Exploring a minibinder's interface with a DUF3052 protein

The surface this binder covers is mostly loops, with some helix and strand alongside. It is rich in negatively charged aspartates, among which lie tryptophans, a leucine and an arginine. It belongs to a DUF3052 domain-containing protein from Actinomycetes.

Target sequence: MSSTAGGGSTQTHGDQQEAATPTGGPAERMGLTRGMVVQELGWDQDTDDALRVAIEDAIDADMVDGDHGNVVDAVVLWWREDDGDLVDGLVDALTDLVGGGSIWLLTPKVGRPQSVDAADIAEAAPIAGLAQTTTATVSKDWAATRLVAPKPPA

The binder is a three-helix miniprotein of 70 residues that meets this surface mainly through helix 1.

Starting sequence: PPYDPNDPAFALAMRRRYREAARILRRRGAEAAAEALERFYEAMRRRFGEGLTFRAFLRYFLELYRRYRQ

Structure prediction before any mutation:
């Protein structure tokens, strides 16, 4: 349908809005929805609390920590340049993740302290056995990269 | 079941606690790191059993430190 975009109306208003059809909230842009068990790793005082609240609102539960001890549907991993070897961090984050699940790797954006270069993420992901698929705009200070765990063969 | 230091789940939990403590030490100093280690030990003991003493926990922690200094 060529007329699916109702966007013309938003553009005619001349405000600061980017689009006529909103993409949804930050948790929706990460594909995180009600009923998912989401594990949070790497939390510290520098994390984006608004994003954390949005995720927990969307899944209608608290995120579980690293001591959960059971399978999770997705992982949110906060990772700074000085947190160590990224491959090791990703292998550890993959451990409780369901096959085909996602790790959302959150790294400080370029220009901020402890930023992680996109090239380093691209190099580390396949070594850890993960496929880098996409990014999402979900935080002012943190870049979000989606890494997908392999499914077992059928 | 009794504490088993060769349990992969224990090793993973210790690696995660090590990374967290190392970041706390770098950013907030030795007093904050020591307080964190006490909390981490109690959490690990609750999860993996009373056979985990604080001395054994610290010994494992030091092995991780030696490994990751390189």

Every complex described here is a computer model, and every binding outcome is predicted from such models rather than measured. Each mutant is made from, and compared with, the best design so far, called the working design.

What happens with R17→M/R19→Q/R23→K/R27→K, all in helix 1?

Prediction: Computed binding goes down sharply, and the starting design stays. The original arginines form salt bridges, or pairings of opposite charges, with target aspartates: R17 with D67, R19 with D92, R23 with D44 and D83, and R27 with D46 and D82. The mutant has no reliable bound position. Methionine and glutamine remove charge, while lysine keeps it but lacks arginine's broad hydrogen-bonding tip, so either kind of change could contribute.

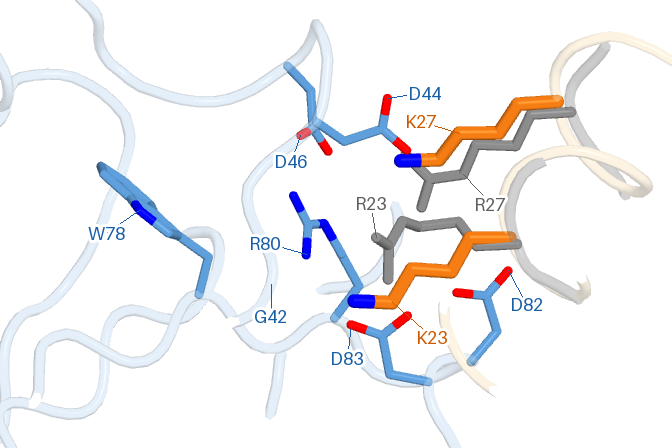
R23→K/R27→K on the earlier pose, with old side chains gray, new ones orange and target residues, including D44, D46, D82 and D83, blue. The close-ups each come from a single predicted structure, whose polar contacts are dashed; the description keeps to bonds found in a majority of the models.

How does R28→Q/M44→L/R55→S/A56→E, spread over all three helices, fare?

Prediction: Predicted affinity is much lower. Of these binder residues, only R28 has steady contacts, pairing with target D44 and resting against Q45. Losing its charge may be why the mutant cannot be placed with confidence, though the other replacements could also disturb the binder.

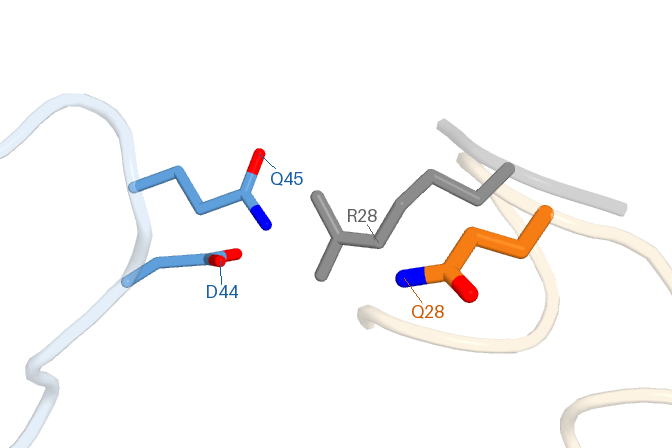
R28→Q beside target D44 and Q45.

What do the rings of R23→W/R27→H do in helix 1?

Prediction: They are expected to reduce affinity greatly. The binder's R23 and R27 reach into an acidic cluster formed by target D44, D46, D82 and D83, although both also lie near the target's like-charged R80. With the rings, no convincing complex emerges. Any relief from that repulsion seems too small to repay the lost salt bridges.

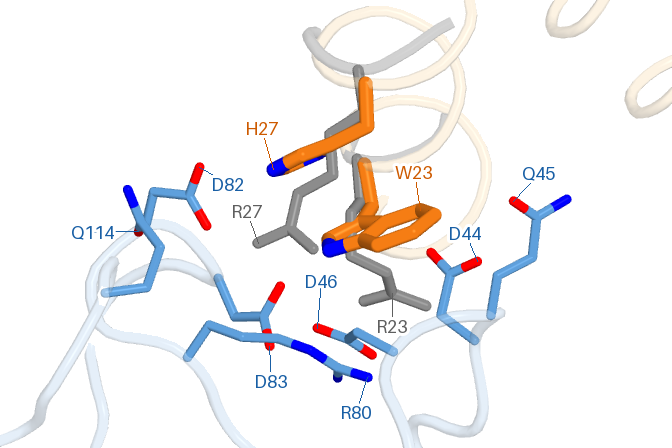
R23→W/R27→H on the earlier pose, among target D44, D46, R80, D82 and D83.

Does A22→G/R46→E, in helices 1 and 2, make a difference?

Prediction: Computed binding goes down. Neither position touches the target steadily before or after, but binder R23 loses its hydrogen bond to the backbone of target W43. The contacts offer no firm explanation. Glycine may loosen the helix, and glutamate may be unwelcome near an acidic target.

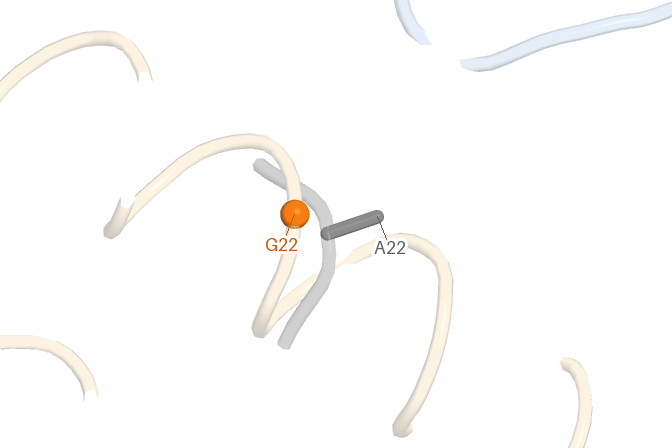
A22→G, with no target residue close enough to draw.

What comes of A9→L/L12→V, early in helix 1?

Prediction: Predicted affinity is higher, and this becomes the working design. Binder L9 grazes target T95, where alanine had no steady contact. Binder L12 lay against target D92 and T95, and the smaller valine keeps the D92 contact. The pair may fit this target helix more comfortably, though neither replacement can be credited alone. The hydrogen bond from binder R23 to target W43 disappears here too, so it looks dispensable.

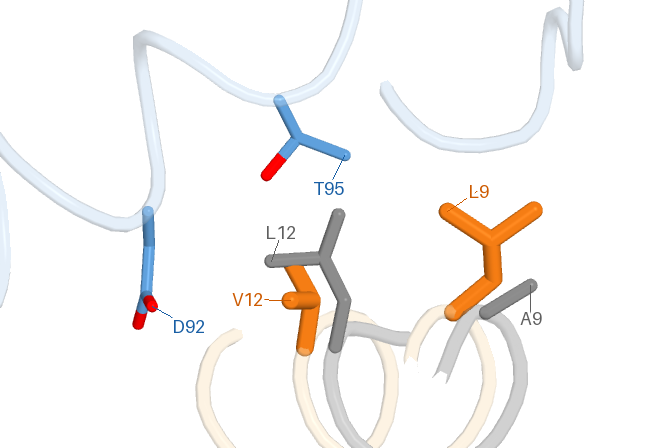
A9→L/L12→V next to target D92 and T95.

What is the effect of P2→D/R17→H/A33→L/R55→E?

Prediction: The set is expected to enhance affinity, and all four replacements are carried forward. In helix 1, H17 makes a hydrogen bond to target D67 in place of arginine's salt bridge, suggesting that a polar partner is enough there. Binder positions 2, 33 and 55, in the opening loop and helices 2 and 3, make no steady target contact. The source of the gain is unclear.

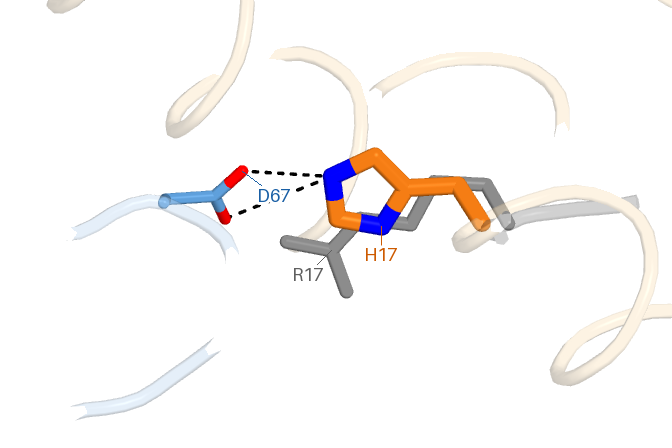
R17→H beside target D67.

How does helix 1 respond to the tyrosines of V12→Y/R19→Y?

Prediction: Computed binding falls steeply. In the working design, V12 sits against target D92, while R19 pairs with that aspartate and lies on target W79. The mutant finds no dependable placement. Tyrosine cannot supply the charge at position 19, and it may be too bulky at position 12.

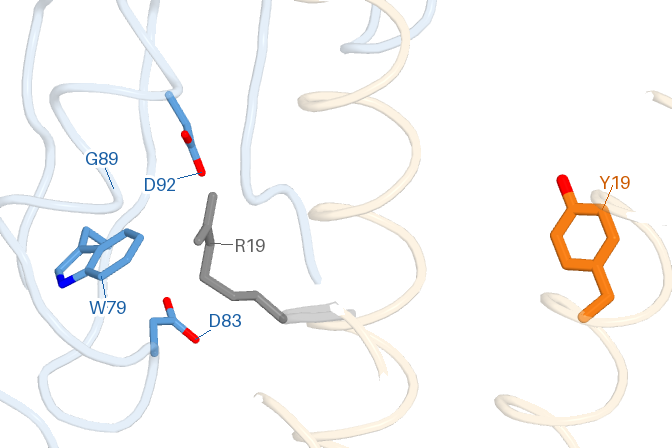
R19→Y on the earlier pose, near target W79, D83, G89 and D92.

What about R15→K/R28→M, also in helix 1?

Prediction: Predicted affinity is far lower. Binder R15 and R28 normally pair with target D92 and D44, respectively, and without them the bound arrangement is uncertain. Methionine offers length without charge, and lysine offers charge with less reach, so either pairing could suffer.

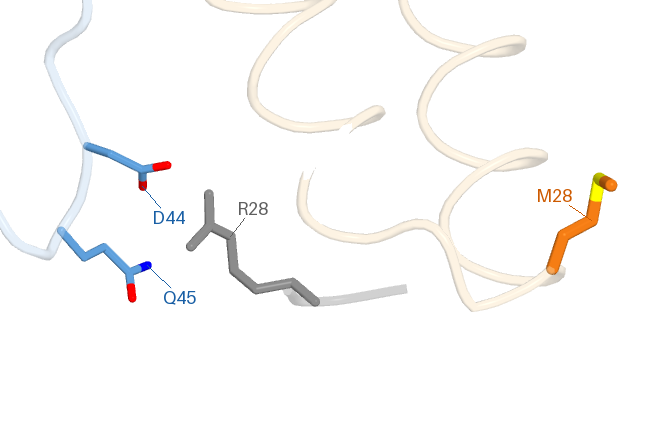
R28→M on the earlier pose, beside target D44 and Q45.

What follows from changing helix 1 neighbors with R15→A/R16→L?

Prediction: The pair is expected to reduce affinity substantially. Binder R15 supplies a salt bridge to target D92, while R16 leans on target L41 and hydrogen-bonds to the backbones of G66 and D92. Alanine and leucine side chains can make none of these polar links, which plausibly explains why the model settles on no clear complex.

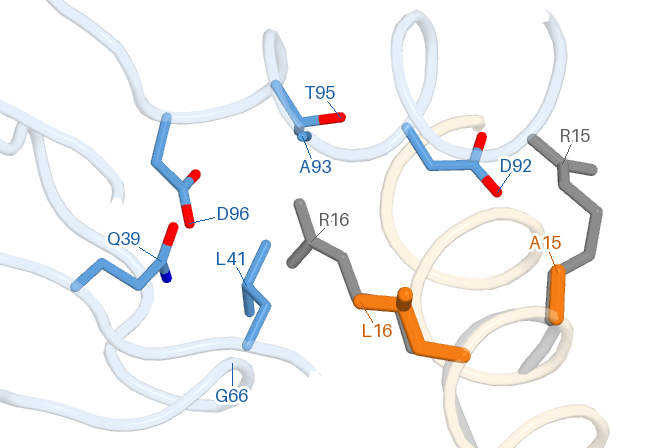
R15→A/R16→L on the earlier pose, with target L41, G66, D92 and D96.

How does A11→Q/R19→W, again in helix 1, compare?

Prediction: Computed binding goes down a long way. Position 11 has no steady contact in either form. The new tryptophan spreads across target W79, D88, G89 and D92, and binder R16 gains a salt bridge to target D96, but the one from position 19 to target D92 is gone. Broader packing apparently does not substitute for that charge pair.

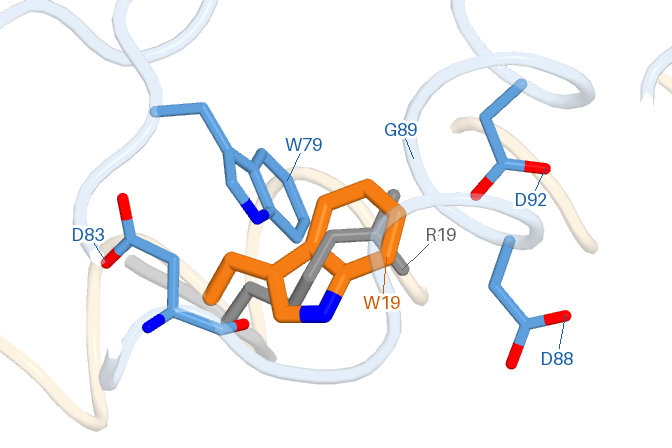
R19→W among target W79, D83, D88, G89 and D92.

What does R23→E/R27→Q do opposite the acidic cluster?

Prediction: Predicted affinity is much lower, and the mutant's position on the target is unresolved. The salt bridges to target D44, D46, D82 and D83 depend on the positive charges removed here. Glutamate could in principle pair with target R80, but the surrounding aspartates probably repel it.

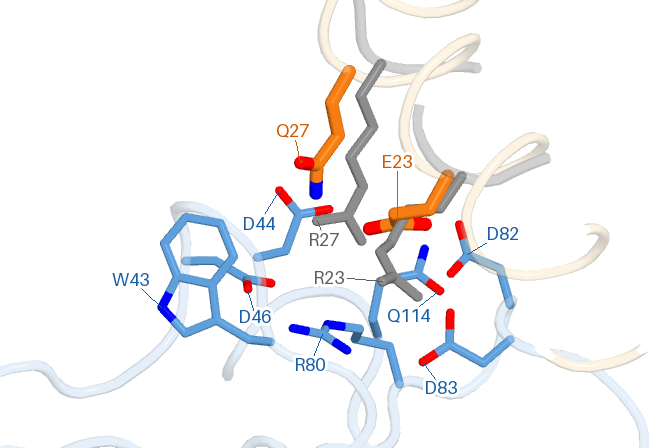
R23→E/R27→Q on the earlier pose, near target D44, D46, R80, D82 and D83.

And the neutral amides of R27→N/R28→Q, at the end of helix 1?

Prediction: They are expected to reduce affinity markedly. Binder N27 hydrogen-bonds to target D44 and touches Q45, whereas arginine paired with target D46 and D82. Binder Q28 keeps none of its predecessor's hold on target D44 and Q45. Elsewhere, binder R19 gains packing against target D83, and binder R47 loses its packing against target D67. Neutral hydrogen bonding seems a poor exchange for salt bridges on these loops.

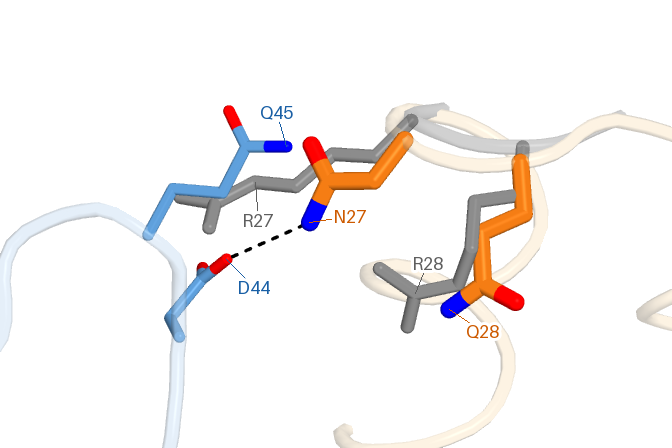
R27→N/R28→Q beside target D44 and Q45, with the old binder laid onto the new pose.

Where does R26→H/R28→L, in the same stretch, lead?

Prediction: Computed binding drops heavily, with no trustworthy complex to inspect. Binder R26 grips target D82 through packing, a salt bridge and a backbone hydrogen bond, while R28 pairs with target D44. A shorter, mostly neutral histidine and a nonpolar leucine seem unlikely to reproduce those interactions.

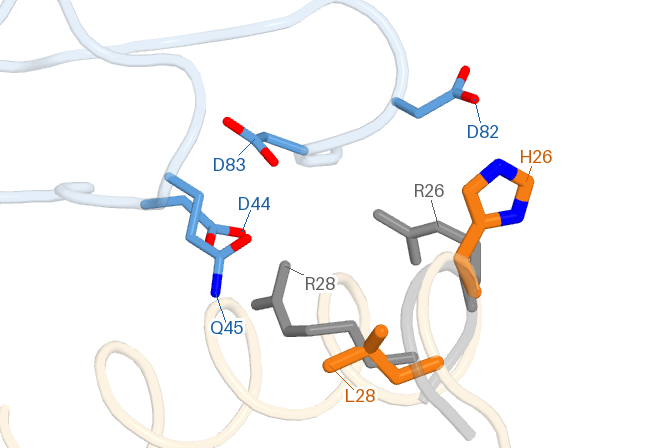
R26→H/R28→L with target D44, Q45, D82 and D83.

What results from V12→R/H17→F/E35→R/A56→E?

Prediction: Predicted affinity is far lower, and the binding mode is uncertain. Phenylalanine cannot make histidine's hydrogen bond to target D67, and arginine may crowd the spot where valine meets target D92. Binder positions 35 and 56, in helices 2 and 3, had no steady contacts to lose. Simply adding arginines does not appear to be enough, even against an acidic surface.

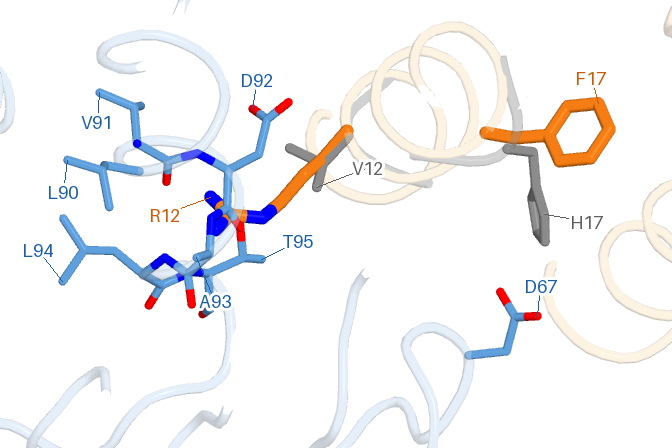
V12→R/H17→F on the earlier pose, near target D67, D92 and T95.

What happens with E20→D/Y60→F, in helices 1 and 3?

Prediction: Computed binding goes up, and both replacements join the working design. Binder E20 brushed target W43, and the shorter aspartate brushes G42 instead. Position 60 loses a hydroxyl and still has no steady target contact. Binder R16 gains a salt bridge to target D96, which may help, although the same bridge did not rescue the mutant carrying R19→W.

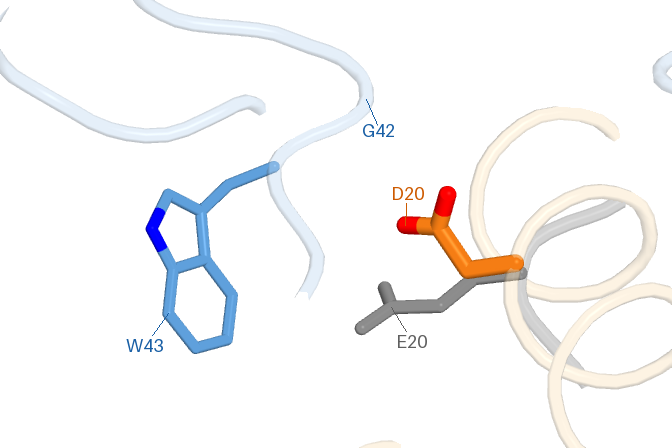
E20→D beside target G42 and W43.

How does R19→H/D20→S/R47→Y/Y68→F, involving all three helices, turn out?

Prediction: It is expected to reduce affinity severely. Binder R19 engages target W79 and D92, while R47 reaches from helix 2 to pair with target D67 and hydrogen-bond to the G66 backbone. Binder D20 and Y68 only skim target G42 and D88. The mutant has no well-defined placement, and the missing arginines are the likelier cause.

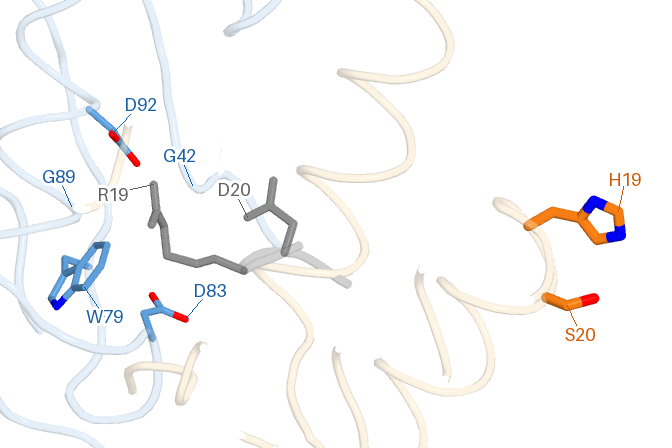
R19→H/D20→S on the earlier pose, with target G42, W79 and D92.

What of R23→S/I24→V/A43→Q/R47→D, in helices 1 and 2?

Prediction: Predicted affinity is much lower, and no reliable complex appears. Binder I24 and A43 had only glancing contacts with target D44 and D67. Probably more important, serine gives up the salt bridges to target D44 and D83, and aspartate at position 47 would face target D67 with a like charge.

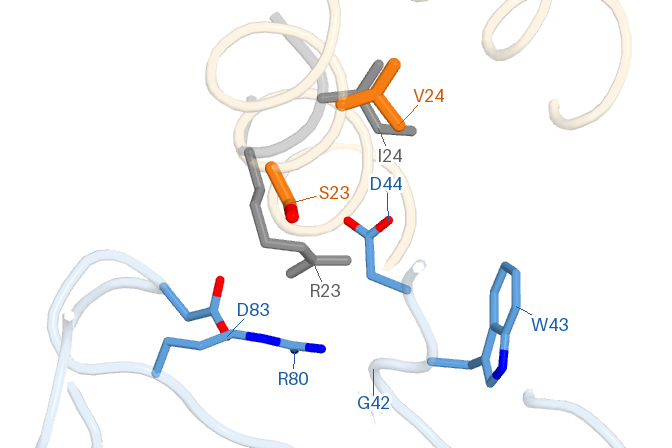
R23→S/I24→V on the earlier pose, near target W43, D44, R80 and D83.

What does R15→M/R19→A/R23→H/R28→Q do along helix 1?

Prediction: Computed binding goes down sharply, and the working design is kept. Binder R15 and R19 pair with target D92, while R23 and R28 share target D44. The replacements strip charge from both ends of the interface, a likely reason the model cannot seat this mutant convincingly.

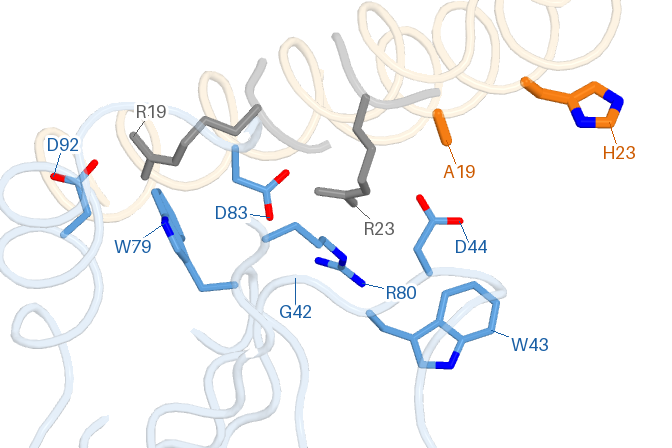
R19→A/R23→H on the earlier pose, among target D44, W79, R80, D83 and D92.

The best design overall carries P2→D/A9→L/L12→V/R17→H/E20→D/A33→L/R55→E/Y60→F, and its predicted affinity is far higher than that of the starting design.

Final sequence: PDYDPNDPLFAVAMRRHYRDAARILRRRGAEALAEALERFYEAMRRRFGEGLTFEAFLRFFLELYRRYRQ

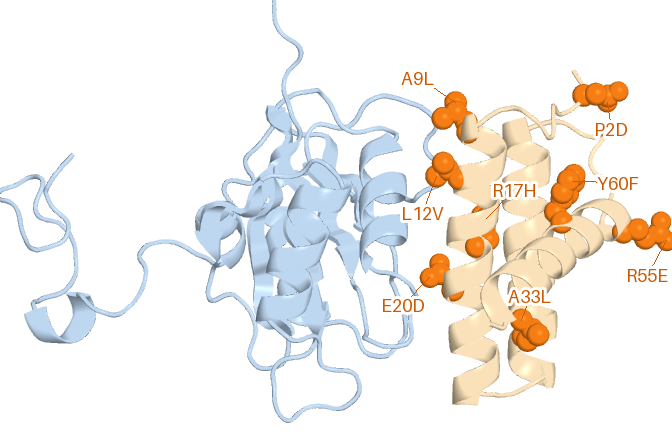
The final complex, with the target pale blue, the binder pale orange and side chains that differ from the start as orange spheres.

Against this target, the predictions favor a helix that presents arginines to the aspartates along its path. In the confidently modelled final interface, binder R15 and R19 converge on target D92, with R19 also resting on target W79. Binder R16 combines packing on target L41, backbone hydrogen bonds and a salt bridge to target D96. Farther along, binder R23, R26, R27 and R28 engage the target's D44, D46, D82 and D83 cluster, and R47 from helix 2 holds target D67. Every mutant that replaces any of these arginines has much lower predicted affinity, although none is replaced alone, so their individual shares are unknown.

Around that core, the predictions favor a compact nonpolar residue at binder position 12 together with leucine at 9, a hydrogen-bonding histidine at 17, and aspartate at 20 together with phenylalanine at 60, each supported only as part of a group. They argue against bulky side chains at 12, against trading the charge at 19 for aromatic packing, and against neutral or acidic replacements for the core arginines. Even lysine should not be assumed to stand in for them.